Reading the mutations in an antibody Fv against a TfoX/Sxy family protein

The target, a TfoX/Sxy family protein or one domain of it: MGDLVKLPNIGKKIEEQLEQVGVETPAELAKLGSRKVFERIMTIDETSCINKLYALEGAILGMRWHDLPENEKMALKEYYLSLK

The starting heavy and light variable domains: VH: QVQLQESGPGLVKPSETLSLTCTVSGGSVSEGGYHWGWIRQPPGKGLEWIGSILFSGYTFYNPSLKSRVTISVDTSKNQFSLKMNSMTAADTAVYYCARAQMVLGEEAGGRAQFPIDYWGQGTLVTVSS VL: QSALTQPPSVSGAPGQRVAISCTGSSANIGSGNSVHWYQQLPRTAPKLLIYGNSKRPSGVPDRFSGSQSGTSASLVITGLQPEDEADYFCQSFDYSLMAFVFGTGTKVTVL

Here is the predicted structure of the unmutated complex.
Amino acid sequence: MGDLVKLPNIGKKIEEQLEQVGVETPAELAKLGSRKVFERIMTIDETSCINKLYALEGAILGMRWHDLPENEKMALKEYYLSLK
Amino acid sequence: QVQLQESGPGLVKPSETLSLTCTVSGGSVSEGGYHWGWIRQPPGKGLEWIGSILFSGYTFYNPSLKSRVTISVDTSKNQFSLKMNSMTAADTAVYYCARAQMVLGEEAGGRAQFPIDYWGQGTLVTVSS
Amino acid sequence: QSALTQPPSVSGAPGQRVAISCTGSSANIGSGNSVHWYQQLPRTAPKLLIYGNSKRPSGVPDRFSGSQSGTSASLVITGLQPEDEADYFCQSFDYSLMAFVFGTGTKVTVL
């Protein structure tokens, strides 16, 4: 079955959080997108930081989150700051 | 033992803003793993969730009410609050504050859920001219 | 707005069994989403009765039981007592709506 830990940036803890909020496959993660999935994870882990949002986006795009283009990181950061 | 107590006016004029505060004792609004929420019940009717707030300040709102609701937390007073704009007679209800505890899903495919383990006493808010 | 569907009322004589259904969708009941139940005695706040489909908090008698199948949940009261006369609500969290969703409520009458 699709296995989230096979994606970049996704370790066991993030996989468990994804499953707890109803995201069980890479296809589901990609369909919902990093922003909606990050908001779901916030319902169970209010300590989630911007790096987790970057990790989710990188996982969808198939790259390490450090390698995300700077303009995409800035857009995600702007979104992250708007959630509070 | 955690206790929640609503405070605020019992009468609000149409078009004005409702402001309620929930005071928490025997526990802390700063504890992680909880949603601090507001629920209302029109007389003789069912329960409607208004919204909830996490210790971090992140909020979740009923989509049908979101445009006129603001929930906030004041950790220094151990309180959280509800403001609801543009009140009408349809908003007459008993308003409850509440704490929901995160409960993780136990089996493969299980999802986290948020049973409400403590309820305030409720306060009747009447919207009347 | 979405609500979980419950029958408006059920009744039974003392000692009998009553069951209350709670019907939703795959977004809020089943598919890993558990259901919680509340008892609301007349003129009082609701009280948590069952959580996680079937678990009883301390102090809740074992004549209250819960189950879930498909997109429906059920609360069963056996050995019905006069003090069980109350309103009962189911509830879950819907991740698609990002919302707490309550059932429409069921009044239990003890004959």

Numbering runs sequentially along each chain. Residues marked heavy or light belong to the antibody, and all others to the target. Every structure and outcome here comes from computation, and none from an assay.

The site is mostly helical, with loop residues at its edges. In the starting model, heavy CDR-H3 lies over Gln20, Gly22, Thr43 and Ile44, while heavy CDR-H2 covers Met42, Thr43 and Glu46. Heavy His35 in CDR-H1 hydrogen bonds to the Thr43 backbone, and light CDR-L3 meets Val21, Glu39, Arg40 and Thr43. Each mutant is made from the best design so far and compared with it.

Does heavy Y58R strengthen the antibody's hold on the target?

Prediction: No, binding gets weaker. Heavy Tyr58 in CDR-H2 rests against Met42. Arginine keeps that contact and adds a salt bridge to Glu39, and light Tyr95 gains a backbone hydrogen bond to Arg40. These additions do not explain the loss, so new contacts alone are a poor guide.

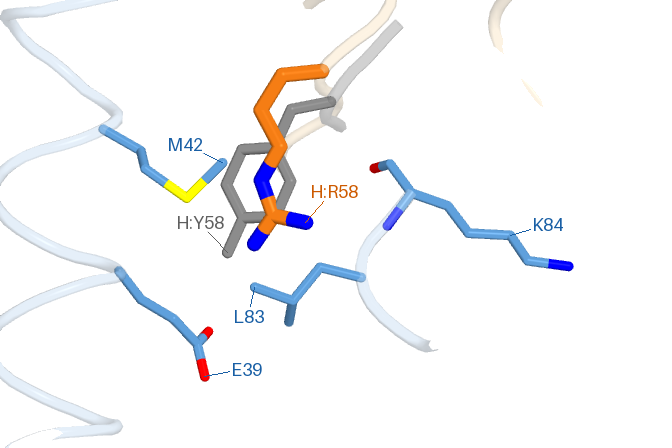
Heavy Y58R near Glu39, Met42, Leu83 and Lys84, with the old side chain gray, the new one orange and target residues blue. These views use one predicted model apiece and draw its polar contacts as dashes; the discussion ignores those that don't recur across predictions.

Gain, loss or no change from heavy F114Y with light M98L?

Prediction: A large loss. Heavy Phe114 in CDR-H3 sits on Thr43 and Ile44, and light Met98 in CDR-L3 spans Glu39, Arg40 and Thr43. The mutant cannot be placed reliably on the target. An added hydroxyl or a shorter, branched side chain could each disturb the fit around Thr43.

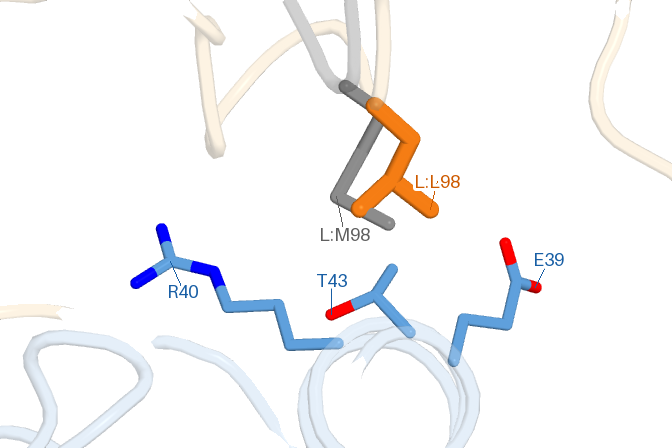
Light M98L beside Glu39, Arg40 and Thr43.

Does binding rise after heavy G32D with heavy F114Y?

Prediction: No, it falls sharply. The antibody adopts a different pose. Heavy position 32 in CDR-H1 moves from grazing Glu46 to grazing Lys6, and heavy position 114 leaves Thr43 and Ile44 for faint contact with Gly62 and Met63. Both mutants carrying heavy Tyr114 fare badly, though neither tests it alone.

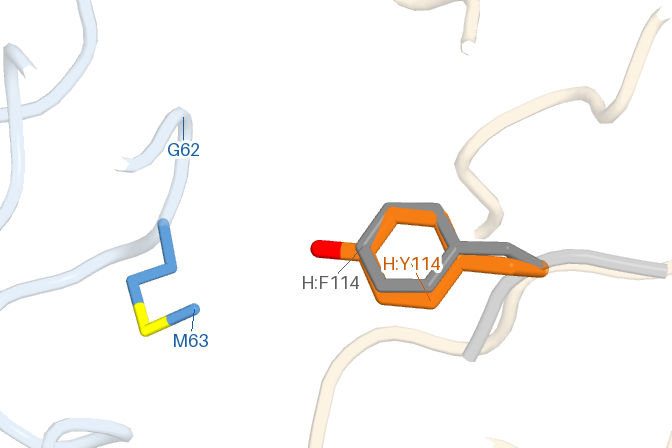
Heavy F114Y near Gly62 and Met63, with the old antibody laid onto the new pose.

Tighter or looser binding after heavy E31N with heavy G32D?

Prediction: Much looser. Both original CDR-H1 residues only brush Glu46, yet the mutant has no dependable pose. Aspartate at heavy position 32 might repel Glu46 or restrict a loop that needs glycine's flexibility, but heavy Asn31 may contribute too.

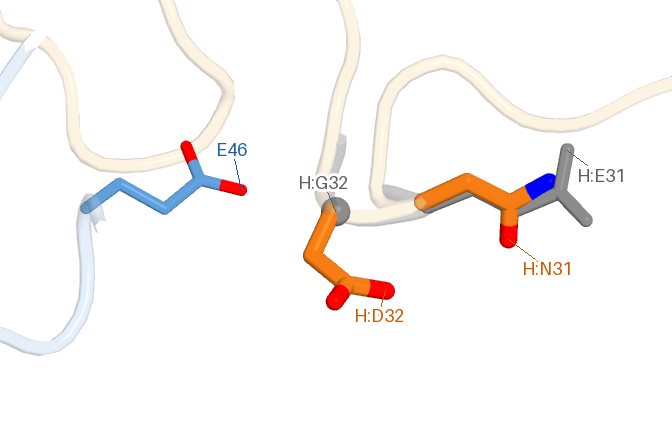
Heavy G32D and E31N near Glu46, with the mutant laid onto the earlier design's pose.

Would heavy A112Y strengthen the grip on the target?

Prediction: No, it greatly weakens the grip. Heavy Ala112 in CDR-H3 uses its backbone to hydrogen bond with Gln20, including the glutamine's own backbone. With tyrosine, the complex is no longer modelled with confidence. Such bonds need a close approach, which a bulky ring probably obstructs.

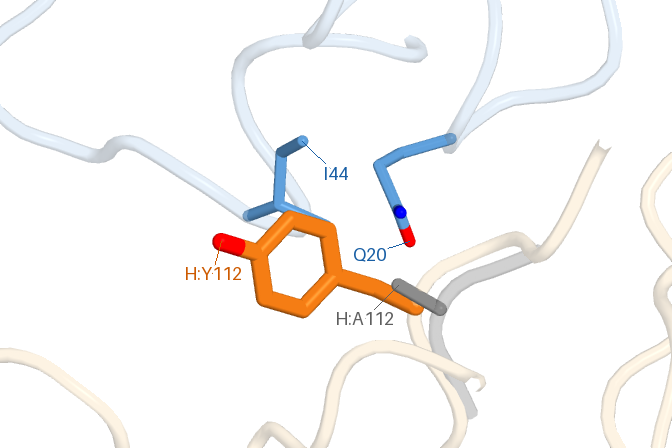
Heavy A112Y near Gln20 and Ile44, with the mutant laid onto the earlier design's pose.

What does heavy M102F do to binding?

Prediction: Greatly reduced binding. Heavy Met102 in CDR-H3 leans on Ile44, whereas the phenylalanine mutant finds no convincing pose. Both side chains are hydrophobic, so the likely problem is shape: a rigid ring may not fit where methionine can bend.

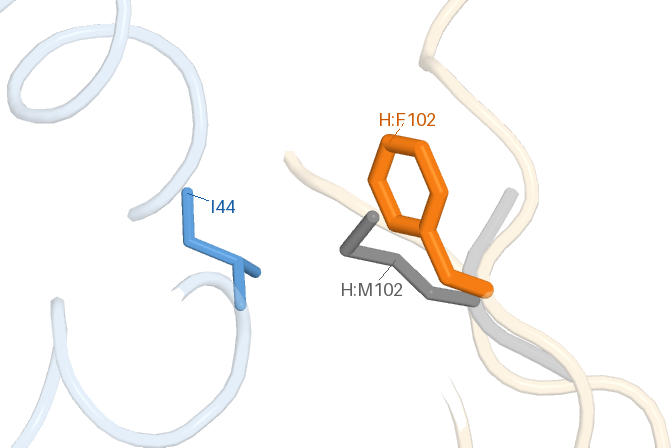
Heavy M102F beside Ile44, with the mutant laid onto the earlier design's pose.

Does heavy L54N strengthen the hold on the target?

Prediction: No, binding gets far weaker. Heavy Leu54 in CDR-H2 lies against Glu46, and asparagine leaves the pose unresolved. A polar residue might seem a natural partner for glutamate, but leucine probably covers its nonpolar stem or supports the neighbouring antibody loops.

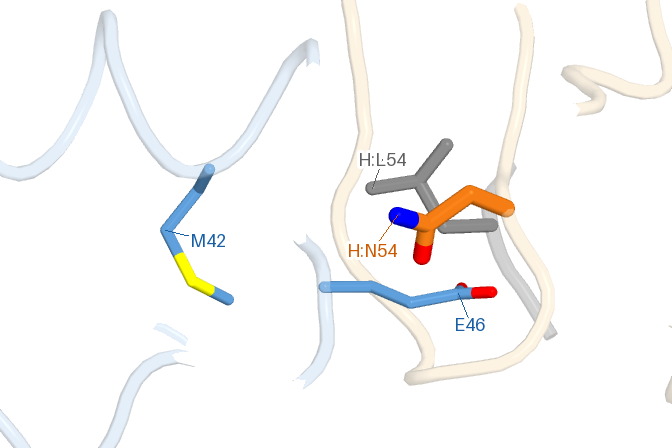
Heavy L54N near Met42 and Glu46, with the mutant laid onto the earlier design's pose.

Gain, loss or no change from heavy Y58L with heavy A112D?

Prediction: A large loss. The mutations affect the residues meeting Met42 and Gln20, respectively, and no reliable pose emerges. The damage cannot be divided between them, although it fits the idea that heavy position 112 needs a small side chain.

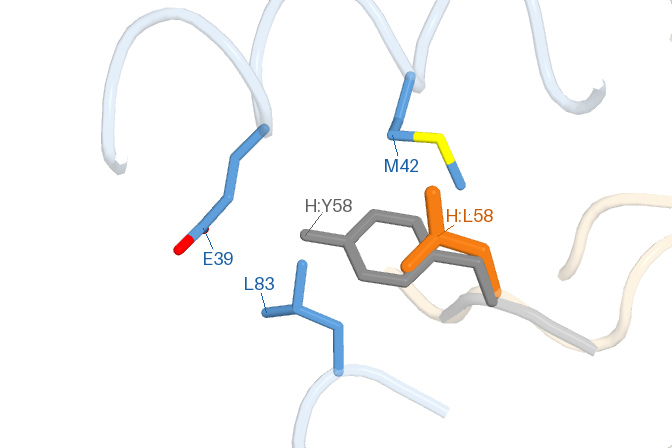
Heavy Y58L near Glu39, Met42 and Leu83, with the mutant laid onto the earlier design's pose.

Does binding rise after heavy F55S with heavy M102V?

Prediction: Yes, it rises. In CDR-H2, heavy Ser55 retains only a trace of the contact that phenylalanine makes with Glu46. Heavy Val102 stays on Ile44, and heavy Leu104 now reaches Ile44 too. The compact valine may let CDR-H3 settle closer, though either mutation could account for the gain. Both are carried forward in the best design so far.

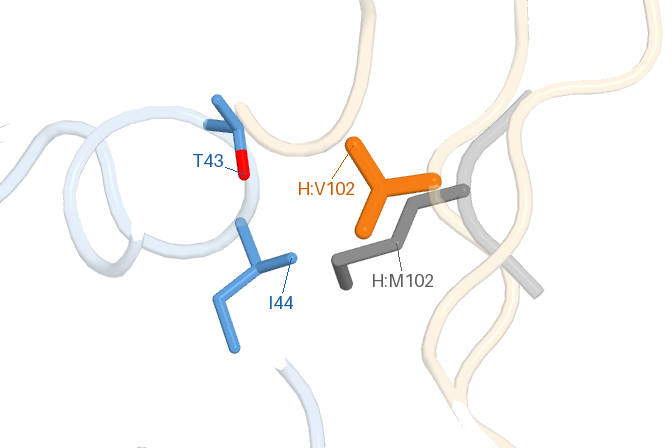
Heavy M102V beside Thr43 and Ile44.

Tighter or looser binding after heavy G33N with heavy L54N?

Prediction: Much looser. Heavy Gly33 in CDR-H1 makes a backbone hydrogen bond to Glu46, which heavy Leu54 also touches. The mutant has no trustworthy pose. Heavy L54N is damaging by itself in the starting design, so this says little about heavy Asn33.

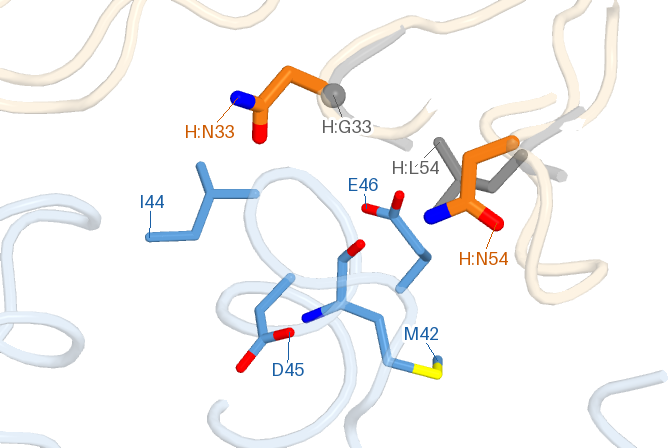
Heavy L54N and G33N near Met42, Ile44, Asp45 and Glu46, with the mutant laid onto the earlier design's pose.

Would heavy G33P with heavy V102M strengthen the grip?

Prediction: No, it greatly weakens the grip, and the pose becomes uncertain. Proline lacks a backbone amide hydrogen and stiffens the loop, so it could break heavy Gly33's bond to Glu46. Restoring methionine beside Ile44 may add to the cost.

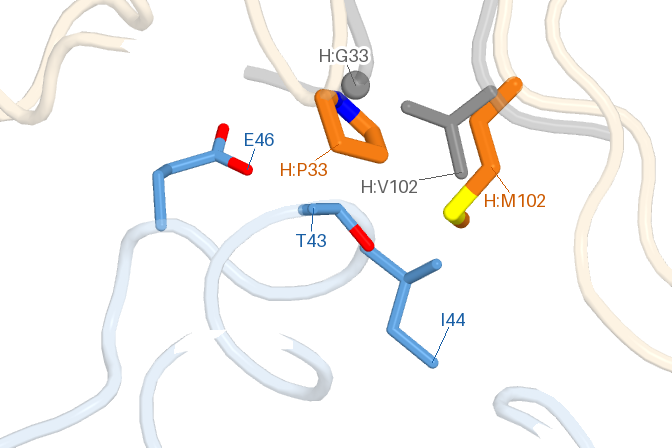
Heavy V102M and G33P near Thr43, Ile44 and Glu46, with the mutant laid onto the earlier design's pose.

What does heavy E31S do to binding?

Prediction: Essentially unaltered binding. Glutamate and serine alike only skim Glu46, so this CDR-H1 side chain seems peripheral, and removing its charge brings no clear benefit. The mutation is not kept.

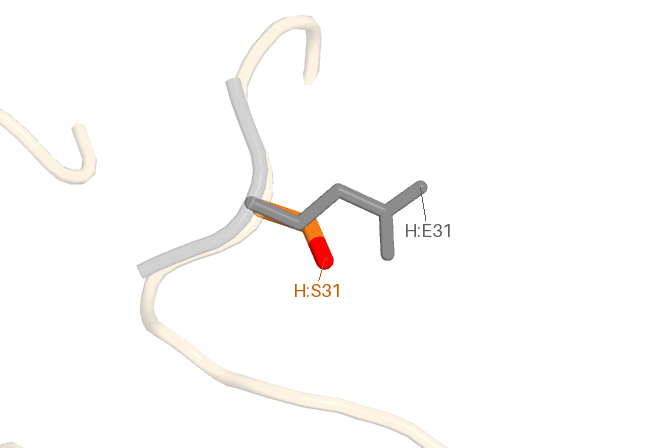
Heavy E31S, with no target residue close enough to be drawn.

Does heavy A108R strengthen the hold on the target?

Prediction: Yes, it strengthens binding. Heavy Ala108 in CDR-H3 has no consistent partner, whereas arginine reaches Met1. Heavy Arg111 meanwhile loses its contact with Gln20. No new salt bridge appears, so the benefit may come from arginine's length or a shift in the loop. This mutant becomes the best design so far.

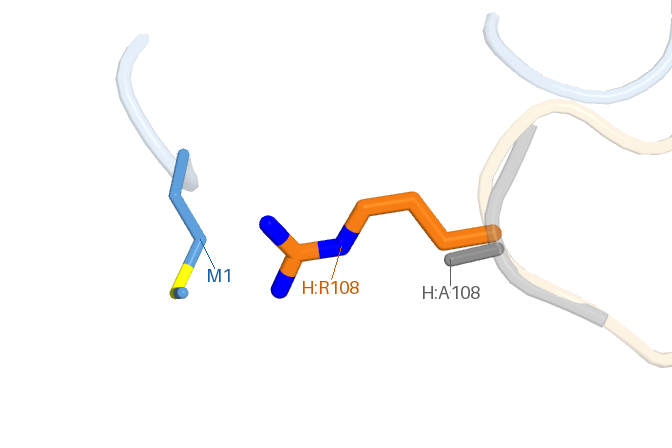
Heavy A108R beside Met1.

Gain, loss or no change from heavy Y58R with heavy L104K?

Prediction: Gain. By this stage, heavy Tyr58 touches Met42, Leu83 and Lys84 and hydrogen bonds to Tyr80 and the Ser48 backbone. Arginine instead lies against Met42 and Tyr80, keeping the Tyr80 hydrogen bond. Heavy Lys104 in CDR-H3 keeps leucine's contact with Gln20 but gives up Ile44. Elsewhere, light Met98 gains contact with Thr43, light Tyr95 loses its packing and hydrogen bond there, and heavy Arg111 loses a salt bridge to Glu24.

These exchanges do not readily explain the gain. Since heavy Y58R alone weakens predicted binding in the starting design, either heavy Lys104 supplies the benefit or the altered surroundings now suit arginine. Both mutations are carried forward.

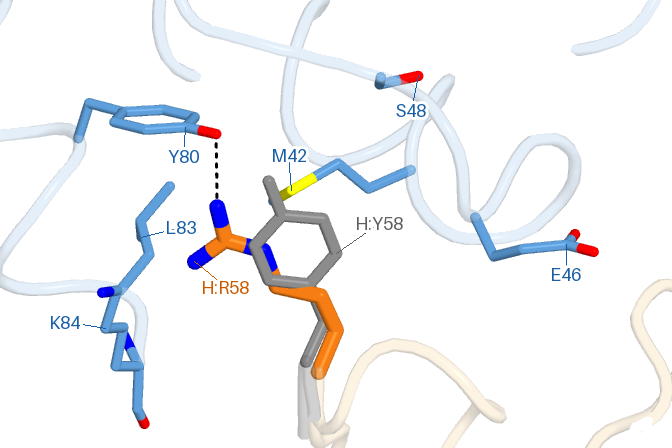
Heavy Y58R among Met42, Glu46, Ser48, Tyr80, Leu83 and Lys84.

Does binding rise after heavy H35S with heavy F114D?

Prediction: No, it falls sharply, and no credible pose remains. Heavy His35 touches Thr43 and hydrogen bonds to its backbone, while heavy Phe114 covers Thr43 and Ile44. Serine is probably too short to replace histidine, and aspartate would put a charge against a largely nonpolar patch. Either could be responsible.

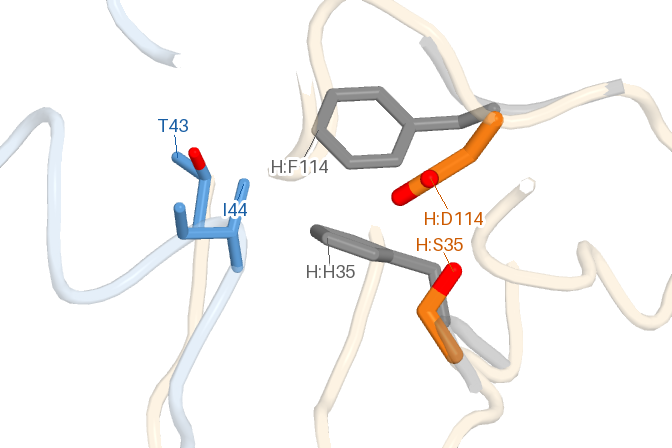
Heavy F114D and H35S near Thr43 and Ile44, with the mutant laid onto the earlier design's pose.

Tighter or looser binding after heavy R111S with light M98I?

Prediction: Looser. Heavy Arg111 in CDR-H3 lies across Gln20 and Gly22, while serine only skirts them and Glu19. Light Ile98 keeps Glu39 and Arg40 but misses Thr43. Both replacements are shorter, so lost reach is a plausible cause at either position.

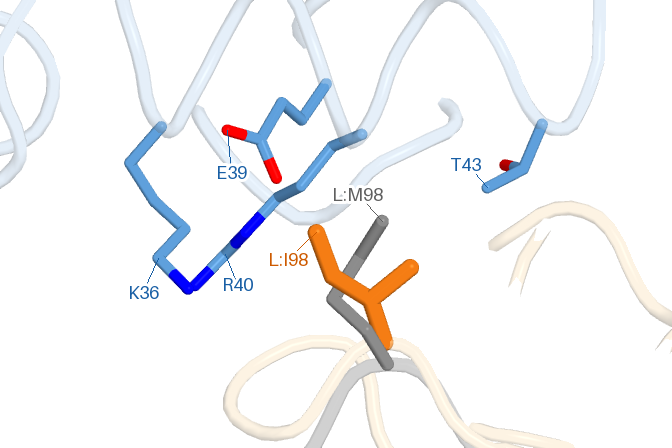
Light M98I near Lys36, Glu39, Arg40 and Thr43.

Would heavy R58Y with heavy V102M strengthen the grip?

Prediction: No, it weakens the grip. Heavy Tyr58 keeps the Met42 contact and the Tyr80 hydrogen bond, trading packing against Tyr80 for a bond to the Ser48 backbone. Heavy Met102 touches Ile44 just as valine does. The contacts offer no clear explanation, but the result favors keeping arginine and valine together.

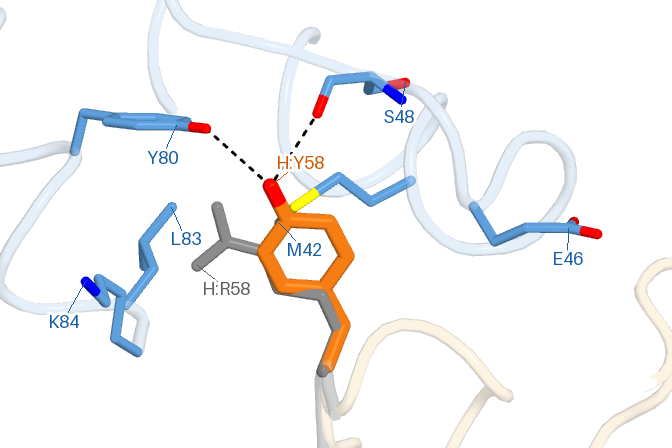
Heavy R58Y among Met42, Glu46, Ser48, Tyr80, Leu83 and Lys84.

The best design overall carries heavy F55S, Y58R, M102V, L104K and A108R, with the light chain unchanged. It is predicted to bind far better than the start, with a confidently modelled interface, although the contact between heavy Arg108 and Met1 does not persist in the final model.

Its sequence: VH: QVQLQESGPGLVKPSETLSLTCTVSGGSVSEGGYHWGWIRQPPGKGLEWIGSILSSGRTFYNPSLKSRVTISVDTSKNQFSLKMNSMTAADTAVYYCARAQVVKGEERGGRAQFPIDYWGQGTLVTVSS VL: QSALTQPPSVSGAPGQRVAISCTGSSANIGSGNSVHWYQQLPRTAPKLLIYGNSKRPSGVPDRFSGSQSGTSASLVITGLQPEDEADYFCQSFDYSLMAFVFGTGTKVTVL

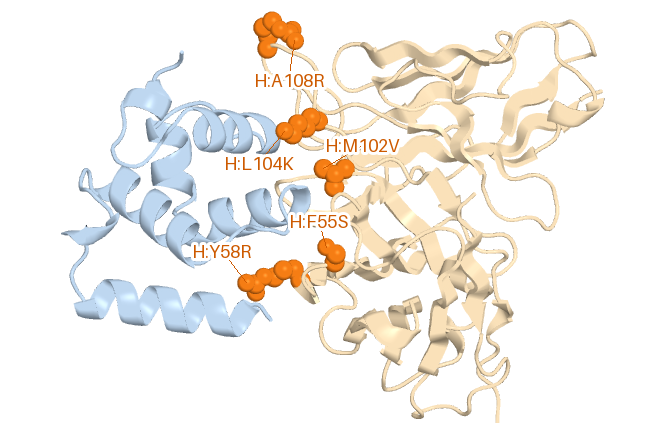
The whole final complex, with the target pale blue, the antibody pale orange and side chains that differ from the start shown as orange spheres.

For this target, the predictions favor a close, mostly nonpolar fit over Met42, Thr43 and Ile44. Heavy Phe60 and Phe114 supply aromatic surfaces, heavy Val102 a compact hydrophobic one, and light Met98 a flexible reach, while heavy His35 bonds to the Thr43 backbone. Light Tyr95 covers Val21 and Arg40. Gln20 is held through the backbones of the small heavy Gly105 and Ala112, and Glu46 by the heavy Gly33 backbone with hydrophobic heavy Leu54 alongside.

Long, basic side chains are favored around this core, at heavy positions 108 and 111 and, as a pair, 58 and 104. The clearest things to avoid are an aromatic ring at heavy 102 or 112 and asparagine at heavy 54. Changes at heavy 32, 33, 35 and 114 and light 98 also look risky, though they are tested only in combination.